Engineer: The target is a putative quinol monooxygenase from Streptosporangiales, possibly a single domain of it: MLIVIGTGRPLPERREEFLRAAQAMAEATRGDAGCLSYGFLGSIDDDTVVSLEVWTDRAALDAHLEHPHTRDFLSHAARLTDGTSDLAVYDAHRTDHPAQSADAG

The starting nanobody, numbered sequentially along its chain, is: QVQLVESGGGLVQAGGSLRLSCAASGSLSIFHILGWYRQAPGKQRELVAAIIMDVVTIYADSVKGRFTLSRDNAKNTVYLQMNSLKPEDTAVYYCNVSRGQPYWGQGTQVTVSS

Computed backbone of the complex, before any changes:
Amino acid sequence: MLIVIGTGRPLPERREEFLRAAQAMAEATRGDAGCLSYGFLGSIDDDTVVSLEVWTDRAALDAHLEHPHTRDFLSHAARLTDGTSDLAVYDAHRTDHPAQSADAG
Amino acid sequence: QVQLVESGGGLVQAGGSLRLSCAASGSLSIFHILGWYRQAPGKQRELVAAIIMDVVTIYADSVKGRFTLSRDNAKNTVYLQMNSLKPEDTAVYYCNVSRGQPYWGQGTQVTVSS
Repeated sequence: MLIVIGTGRPLPERREEFLRAAQAMAEATRGDAGCLSYGFLGSIDDDTVVSLEVWTDRAALDAHLEHPHTRDFLSHAARLTDGTSDLAVYDAHRTDHPAQSADAG
Repeated sequence: QVQLVESGGGLVQAGGSLRLSCAASGSLSIFHILGWYRQAPGKQRELVAAIIMDVVTIYADSVKGRFTLSRDNAKNTVYLQMNSLKPEDTAVYYCNVSRGQPYWGQGTQVTVSS
């Protein structure tokens, strides 16, 4: 299982356009084979937008990167950000199921 | 820590070619994003080209068909081949690699004269 964390900083005047594109990307990506979770989050401290992604394996992630909606988003997003971008990829093993082990607190 | 050393910049006439090189102090295979950005005076830094996860290569529309991004893992070097250069390509070009955080080179000046 892979966890992918992406970061980018939209240009202030293009932020609304970026967020709409990111929302459409997330909606499309949740249908990709092997996508266990996909969403965009805003940083509280600055203008950074974060993607948080969970994939079954590397093959699922690679196939996702080749999808037309992904390529279109990556090319579009590159024009809407200040050029600061990052990806972090982690091999992960779920130690328990949070929904099964979590009681109302 | 990663050190990046850019080379290959200079002065060239419009229509000419240059090849930029970026040598990394360690293995390039560990980075999820490898690419080049540029910044012209008075403009924001912009993406020129990037390889993402060794799966997809993207180019700025303004350079597509003229610039080619490549890598040589044996030399731990990223290349930007720039053909059919235009005065609008004049900028400082920065090598960028990313794994958990971005790393930047010092920049190399490219100047295209008419």

Analyst: All structures here are computed models, and every binding outcome is a prediction drawn from them, not a measurement.

Engineer: Is the nanobody change His32Asn/Ile52Tyr predicted to be tolerated without loss of affinity?

Analyst: Yes, and predicted affinity even improves. In CDR1, His32 lies against the target's Leu87 and Val89; Asn32 gives up Val89 but hydrogen-bonds to the Leu87 backbone. In CDR2, Ile52 only grazes the target's Leu74 and Leu87, whereas the larger Tyr52 rests against Leu74. Either change could be responsible, and both go into the new parent.

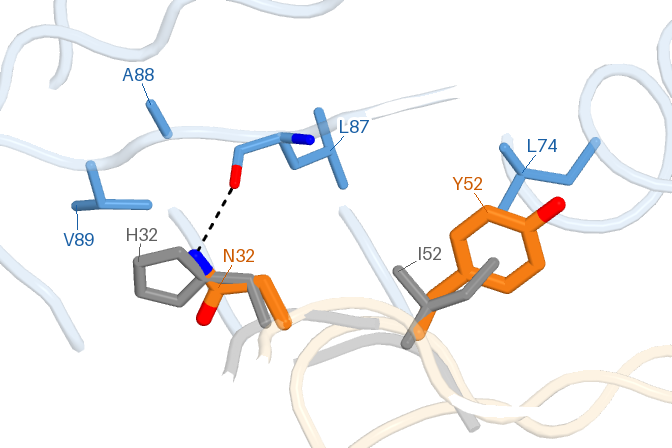
His32Asn/Ile52Tyr beside target Leu74, Leu87 and Val89, with old side chains gray, new ones orange and target residues blue. These views use one predicted model apiece and draw its polar contacts as dashes; the text counts only contacts that most of the models share.

Engineer: Is Met53Ala, in CDR2, expected to be deleterious to binding?

Analyst: Yes, the prediction is much worse. Met53 reaches a hydrophobic patch formed by the target's Leu65, Leu87 and Val89. Alanine makes a backbone hydrogen bond to target Arg58 but loses the patch, probably because a methyl group is too short.

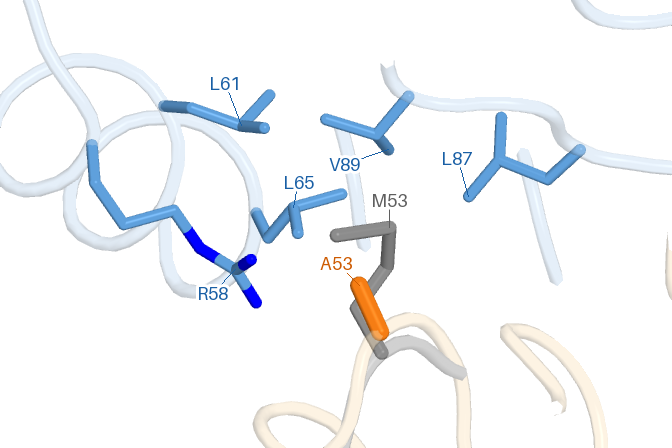
Met53Ala with target Arg58, Leu65, Leu87 and Val89.

Engineer: Would you expect Tyr52Asp/Val56Glu to destabilise the complex?

Analyst: Yes, it is likely to be severely destabilised. In the parent, these CDR2 residues meet the target's Leu74 and Arg71, respectively. The variant has no reliable modelled placement, so its contacts are unknown. Glutamate might seem to suit arginine, but aspartate is a poor partner for leucine.

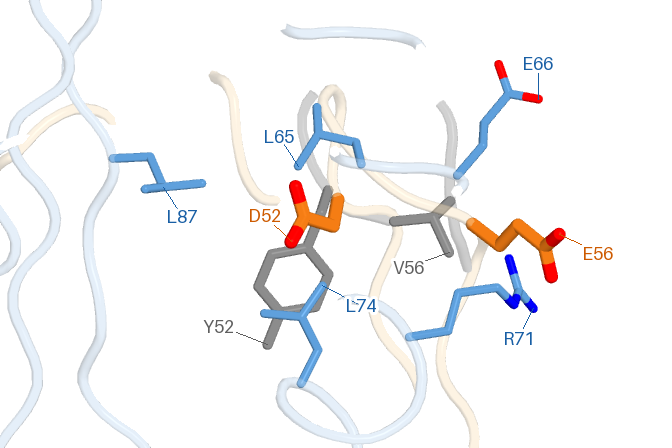
Tyr52Asp/Val56Glu laid onto the parent's pose, near target Arg71 and Leu74.

Engineer: Does predicted affinity survive Ile58Met/Gly100Met?

Analyst: No, it falls sharply. Ile58 in CDR2 sits against the target's helical Leu74 and Ser75, and the backbone of Gly100 in CDR3 hydrogen-bonds to target Asp86. The variant's binding geometry is too uncertain to interpret. Losing either isoleucine's branched shape or glycine's backbone freedom could matter.

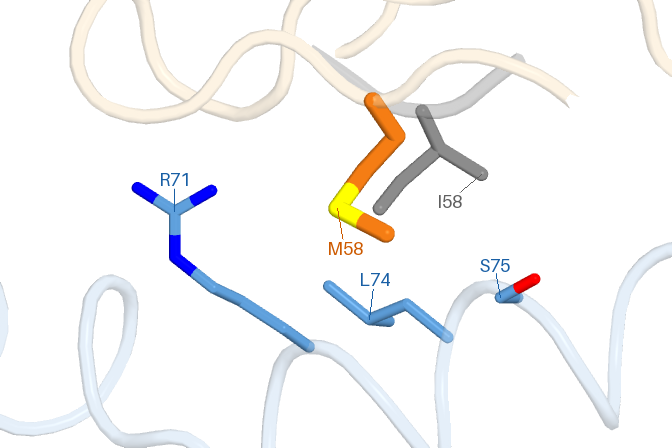
Ile58Met with target Arg71, Leu74 and Ser75.

Engineer: Does Val55Lys/Ser98Asp harm binding in the model?

Analyst: Yes, it is predicted to be deleterious. Val55 in CDR2 touches the target's Asp62, Leu65 and Glu66, and lysine retains these contacts, forming a salt bridge with Glu66. In CDR3, Asp98 trades serine's hydrogen bond to the target's Ser85 backbone for one to the Leu87 backbone, and brings negative charge close to target Asp86. That repulsion may outweigh the salt bridge, though the changes aren't separated.

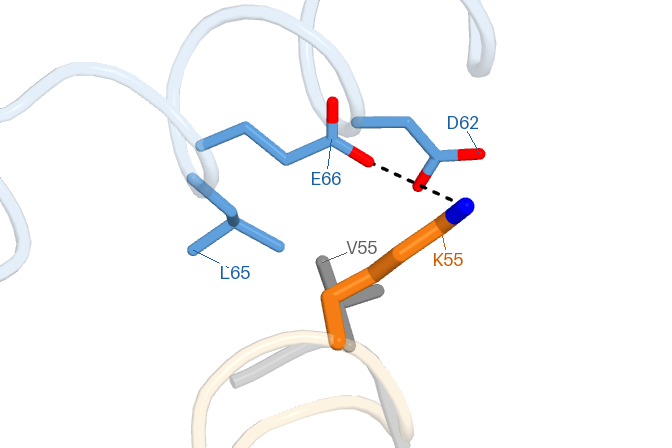
Val55Lys with target Asp62, Leu65 and Glu66.

Engineer: Would you expect a less stable complex with Tyr52Asn?

Analyst: Yes, likely far less stable. This change alone removes the ring that meets target Leu74, and the nanobody no longer has a trustworthy modelled position. I infer that a small polar side chain cannot stand in for tyrosine here, even without a charge.

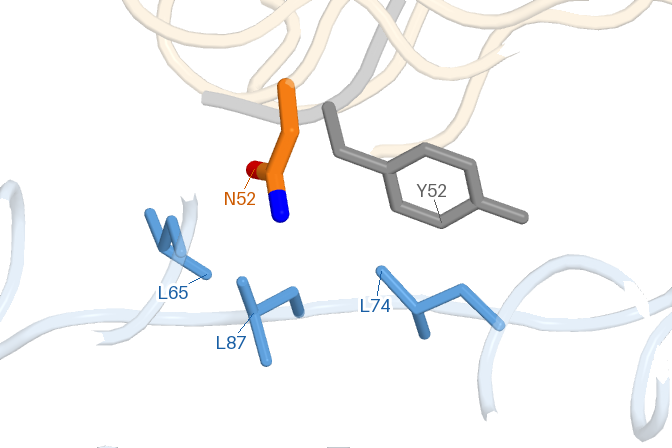
Tyr52Asn with target Leu65, Leu74 and Leu87.

Engineer: Is Val55Glu/Thr57Ile, both in CDR2, tolerated in the prediction?

Analyst: No, predicted affinity is lost. Of valine's target contacts, Glu55 keeps only Asp62, and its charge sits near both Asp62 and Glu66. Position 57 just brushes target Arg71 before and after. Repulsion is a plausible cause, but the variant carrying Lys55 also fares worse, so valine's nonpolar fit may matter too.

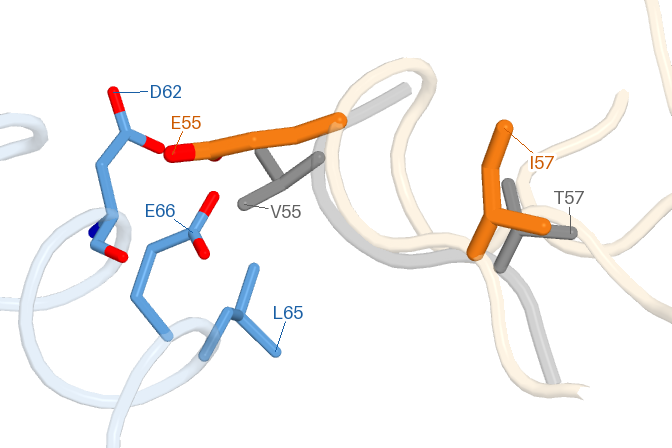
Val55Glu/Thr57Ile near target Asp62, Leu65 and Glu66.

Engineer: Is Ile30Gly/Met53Leu expected to be deleterious?

Analyst: No, it is predicted to be advantageous, and this becomes the parent. Leu53 keeps methionine's contacts with the target's Leu65, Leu87 and Val89, and its backbone hydrogen-bonds to Arg58. Position 30 in CDR1 has no lasting contact in either form. The nanobody's Arg45 and Ser98 also gain hydrogen bonds, to the target's Asp82 backbone and to Asp86, respectively. Leucine may fill the patch with less flexibility, but Gly30 could contribute by reshaping its loop.

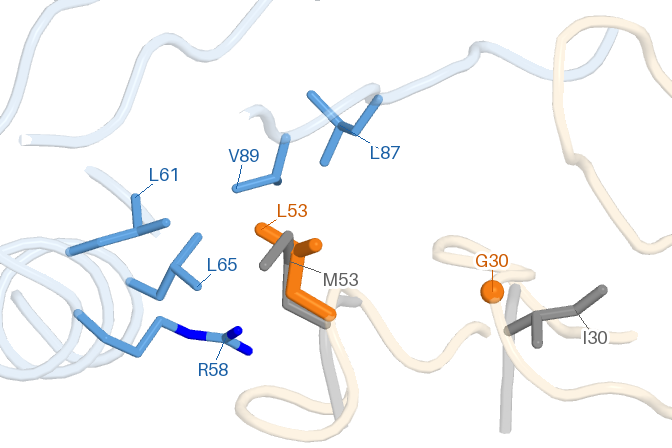
Ile30Gly/Met53Leu with target Arg58, Leu65, Leu87 and Val89.

Engineer: Would you expect Leu53Phe/Ile58Phe to destabilise the complex?

Analyst: Yes, the predicted loss is large. The parent's Leu53 occupies the hydrophobic patch, while its Ile58 meets the target's Arg71, Leu74 and Ser75. With both rings present, the model finds no dependable arrangement. The added bulk may be too much at either site.

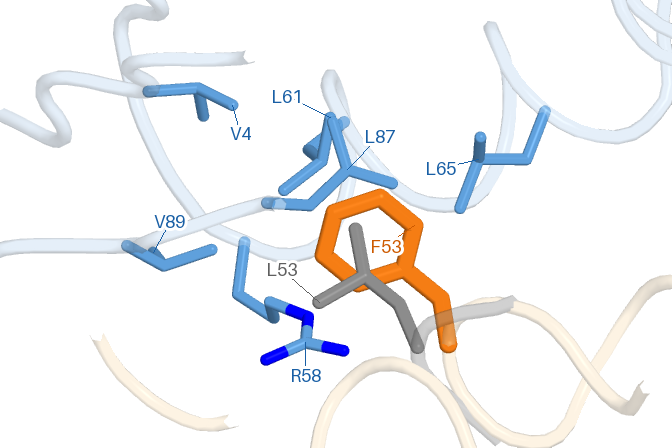
Leu53Phe with target Arg58, Leu65, Leu87 and Val89.

Engineer: Can the parent take Leu53Tyr without losing predicted affinity?

Analyst: No, it drops steeply. Tyrosine still reaches the target's Leu65, Leu87 and Val89, but lies against Arg58 without the backbone hydrogen bond. The nanobody's Asn32 also stops resting on Leu87, and its Arg45 loses the bond to the Asp82 backbone. The ring may be displacing the surrounding interface.

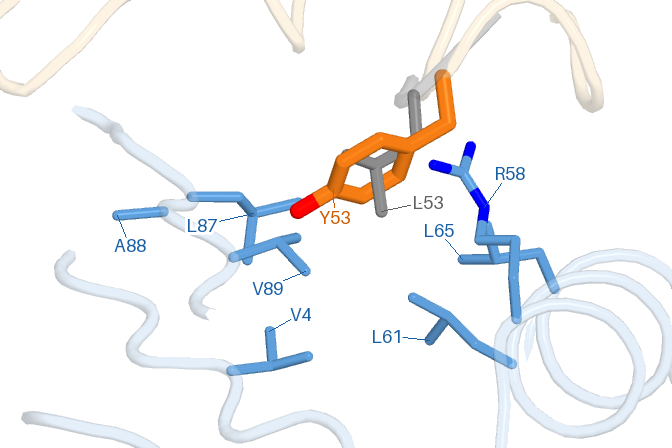
Leu53Tyr with target Arg58, Leu65, Leu87 and Val89.

Engineer: Is Asn96Lys/Ser98Asn, in CDR3, predicted to hurt binding?

Analyst: Yes, it is deleterious in the model. Asn96 has no persistent contact, while Lys96 hydrogen-bonds to the target's Gly83 backbone. Asn98 retains serine's bond to the target's Ser85 backbone but loses the one to Asp86, and the nanobody's Arg45 bond to the Asp82 backbone goes too. Both replacements of Ser98 come with partner changes, so a preference for serine is only an inference.

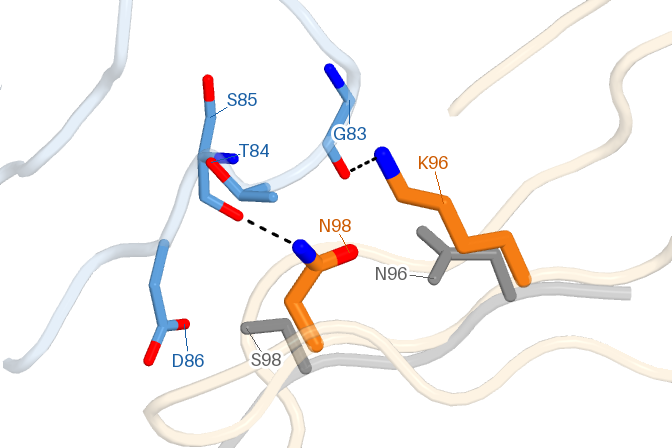
Asn96Lys/Ser98Asn along target Gly83, Thr84, Ser85 and Asp86.

Engineer: Would you expect Leu53Phe on its own to destabilise the complex?

Analyst: Yes, likely by a lot. Phenylalanine contacts the same target patch, but the backbone bond to Arg58 disappears and the nanobody's Val55 leaves Asp62. New contacts, from its Gln44 to target Glu13 and its Tyr52 to target Leu87, don't compensate. Since this ring has no hydroxyl, size or shape probably explains the tyrosine result too.

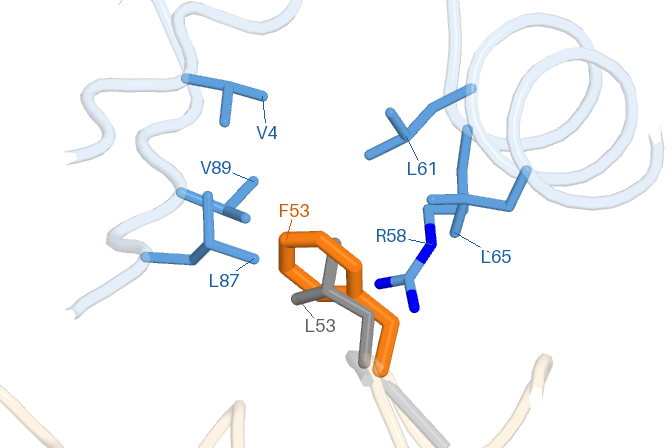
Leu53Phe with target Arg58, Leu65, Leu87 and Val89.

Engineer: Is Ile33Tyr/Arg99Lys tolerated without a predicted loss?

Analyst: No, predicted affinity is much lower. Ile33 in CDR1 lies along the target's Ser85, Asp86 and Leu87, whereas tyrosine keeps only Ser85. The nanobody's Arg45 and Ser98 lose their hydrogen bonds to Asp82 and Asp86 as well. Position 99 in CDR3 only skims Asp86 either way, so I suspect the bulky ring, though it isn't isolated.

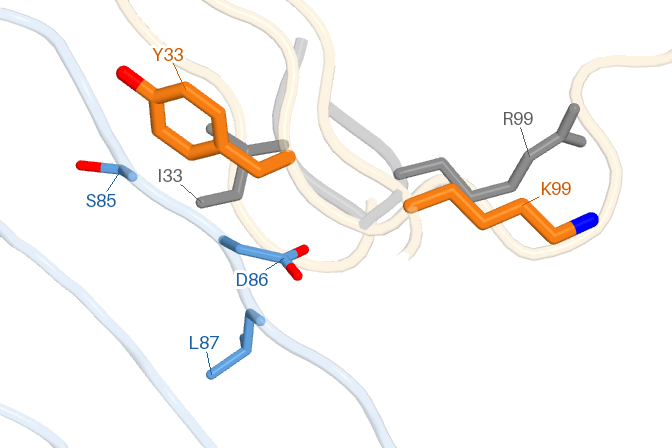
Ile33Tyr/Arg99Lys near target Ser85, Asp86 and Leu87.

Engineer: Is Tyr52Leu/Thr57Asp expected to be deleterious to binding?

Analyst: Yes, strongly so in the prediction. Leu52 keeps the contact with target Leu74 and adds Leu87. However, Asp57 loses threonine's faint contact with target Arg71, and the neighbouring Ile58 comes away from Arg71 and Ser75. CDR2 may sit less well against that helix, and either change could be the cause.

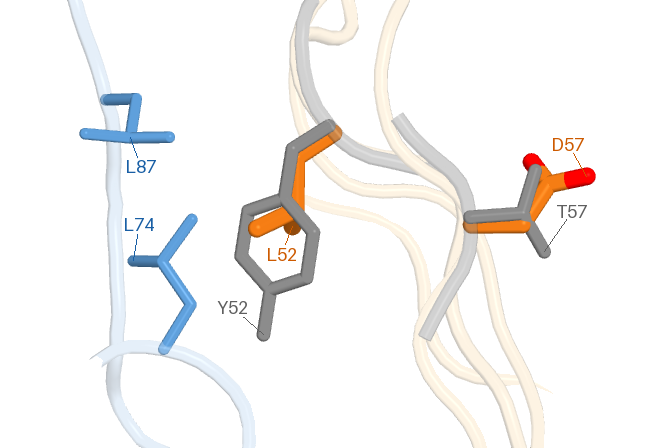
Tyr52Leu/Thr57Asp near target Leu74 and Leu87.

Engineer: Would you expect Gln101Arg, in CDR3, to destabilise the complex?

Analyst: No, the complex is likely stabilised, making this the new parent. Both side chains make only marginal contact with target Asp86, so direct contacts don't explain the gain. Elsewhere, framework residues Tyr37 and Arg45 settle against target Asp82, although Arg45 loses its bond to that residue's backbone. Extra positive charge may suit this acidic stretch.

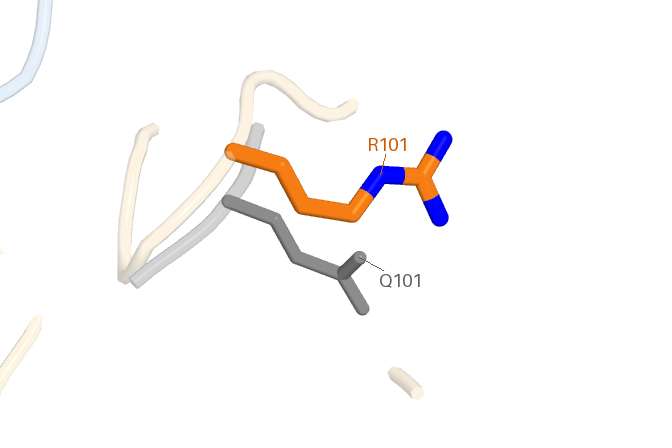
Gln101Arg, with no target residue close enough to be drawn.

Engineer: Is Tyr52Asn predicted to be tolerated in this parent?

Analyst: No, the predicted loss is again large. Asparagine hardly reaches the target's Leu74 and Leu87. The nanobody's Leu53 picks up target Leu61, but its Tyr37 and Arg45 no longer rest on Asp82, and Tyr37 loses its hydrogen bond to the target's Gly83 backbone. This suggests that Tyr52 helps seat the wider interface.

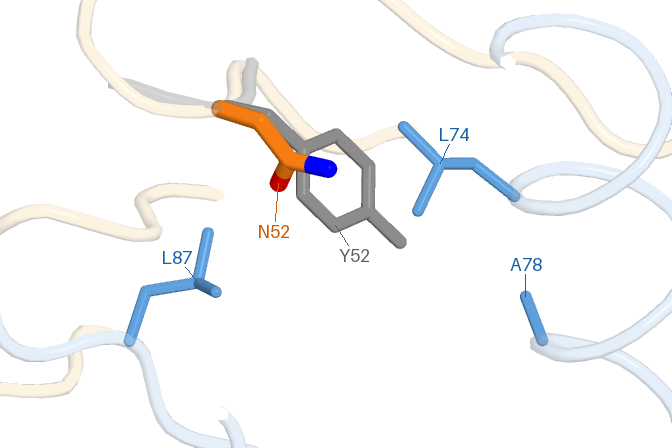
Tyr52Asn with target Leu74, Ala78 and Leu87.

Engineer: Is Thr57Asn deleterious in the model?

Analyst: Yes, predicted binding is weaker. Both residues hydrogen-bond to target Arg71 through their backbone, so the local contact doesn't explain it. Farther away, the nanobody's Tyr37 and Arg45 stop resting on target Asp82. Threonine may help hold the shape of CDR2.

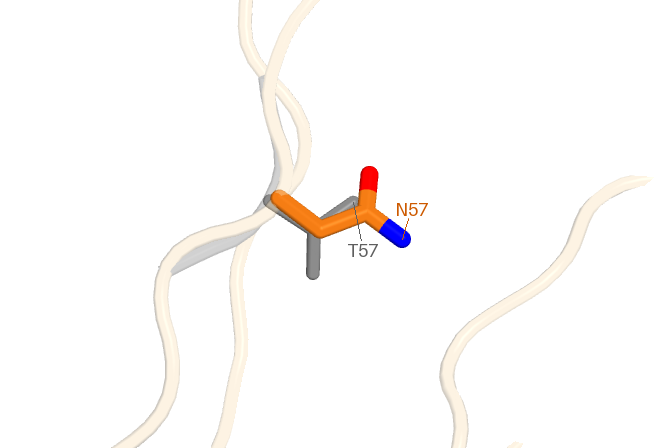
Thr57Asn, with no target residue near enough to be shown.

Engineer: Which design comes out best overall?

Analyst: The one carrying Ile30Gly/His32Asn/Ile52Tyr/Met53Leu/Gln101Arg. It is predicted to bind far better than the start, with a confidently modelled interface. Its sequence is: QVQLVESGGGLVQAGGSLRLSCAASGSLSGFNILGWYRQAPGKQRELVAAIYLDVVTIYADSVKGRFTLSRDNAKNTVYLQMNSLKPEDTAVYYCNVSRGRPYWGQGTQVTVSS

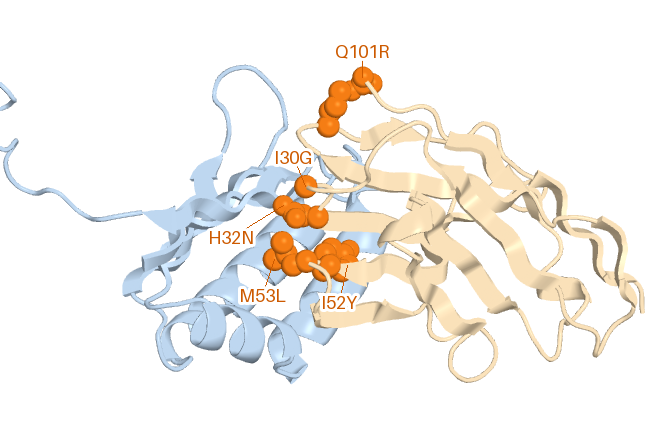
The whole final complex, with the target pale blue, the nanobody pale orange and side chains that differ from the start as orange spheres.

Engineer: What does this target want from a binder?

Analyst: The predictions favor a medium-sized, nonaromatic hydrophobic side chain at nanobody position 53, against the target's Leu65, Leu87 and Val89. Leucine and methionine both suit it, while alanine appears too small and aromatic rings too bulky. They favor tyrosine at 52, against target Leu74, and disfavor a small polar residue there. The nanobody's Val55, Val56, Thr57 and Ile58 complete the contact with the target's helices, and no variant replacing them improves the prediction.

Along the target's stretch from Asp82 to Leu87, the favored design combines hydrogen bonds from Asn32, Tyr37, Ser98 and the Gly100 backbone with a nonpolar Ile33 and a salt bridge from Arg45 to Asp82. Arginine is preferred at 101, despite little direct contact. With less certainty, because the changes come in pairs, the predictions argue against a large ring at 33 and against acidic side chains facing the target's Asp62, Glu66 or Asp86.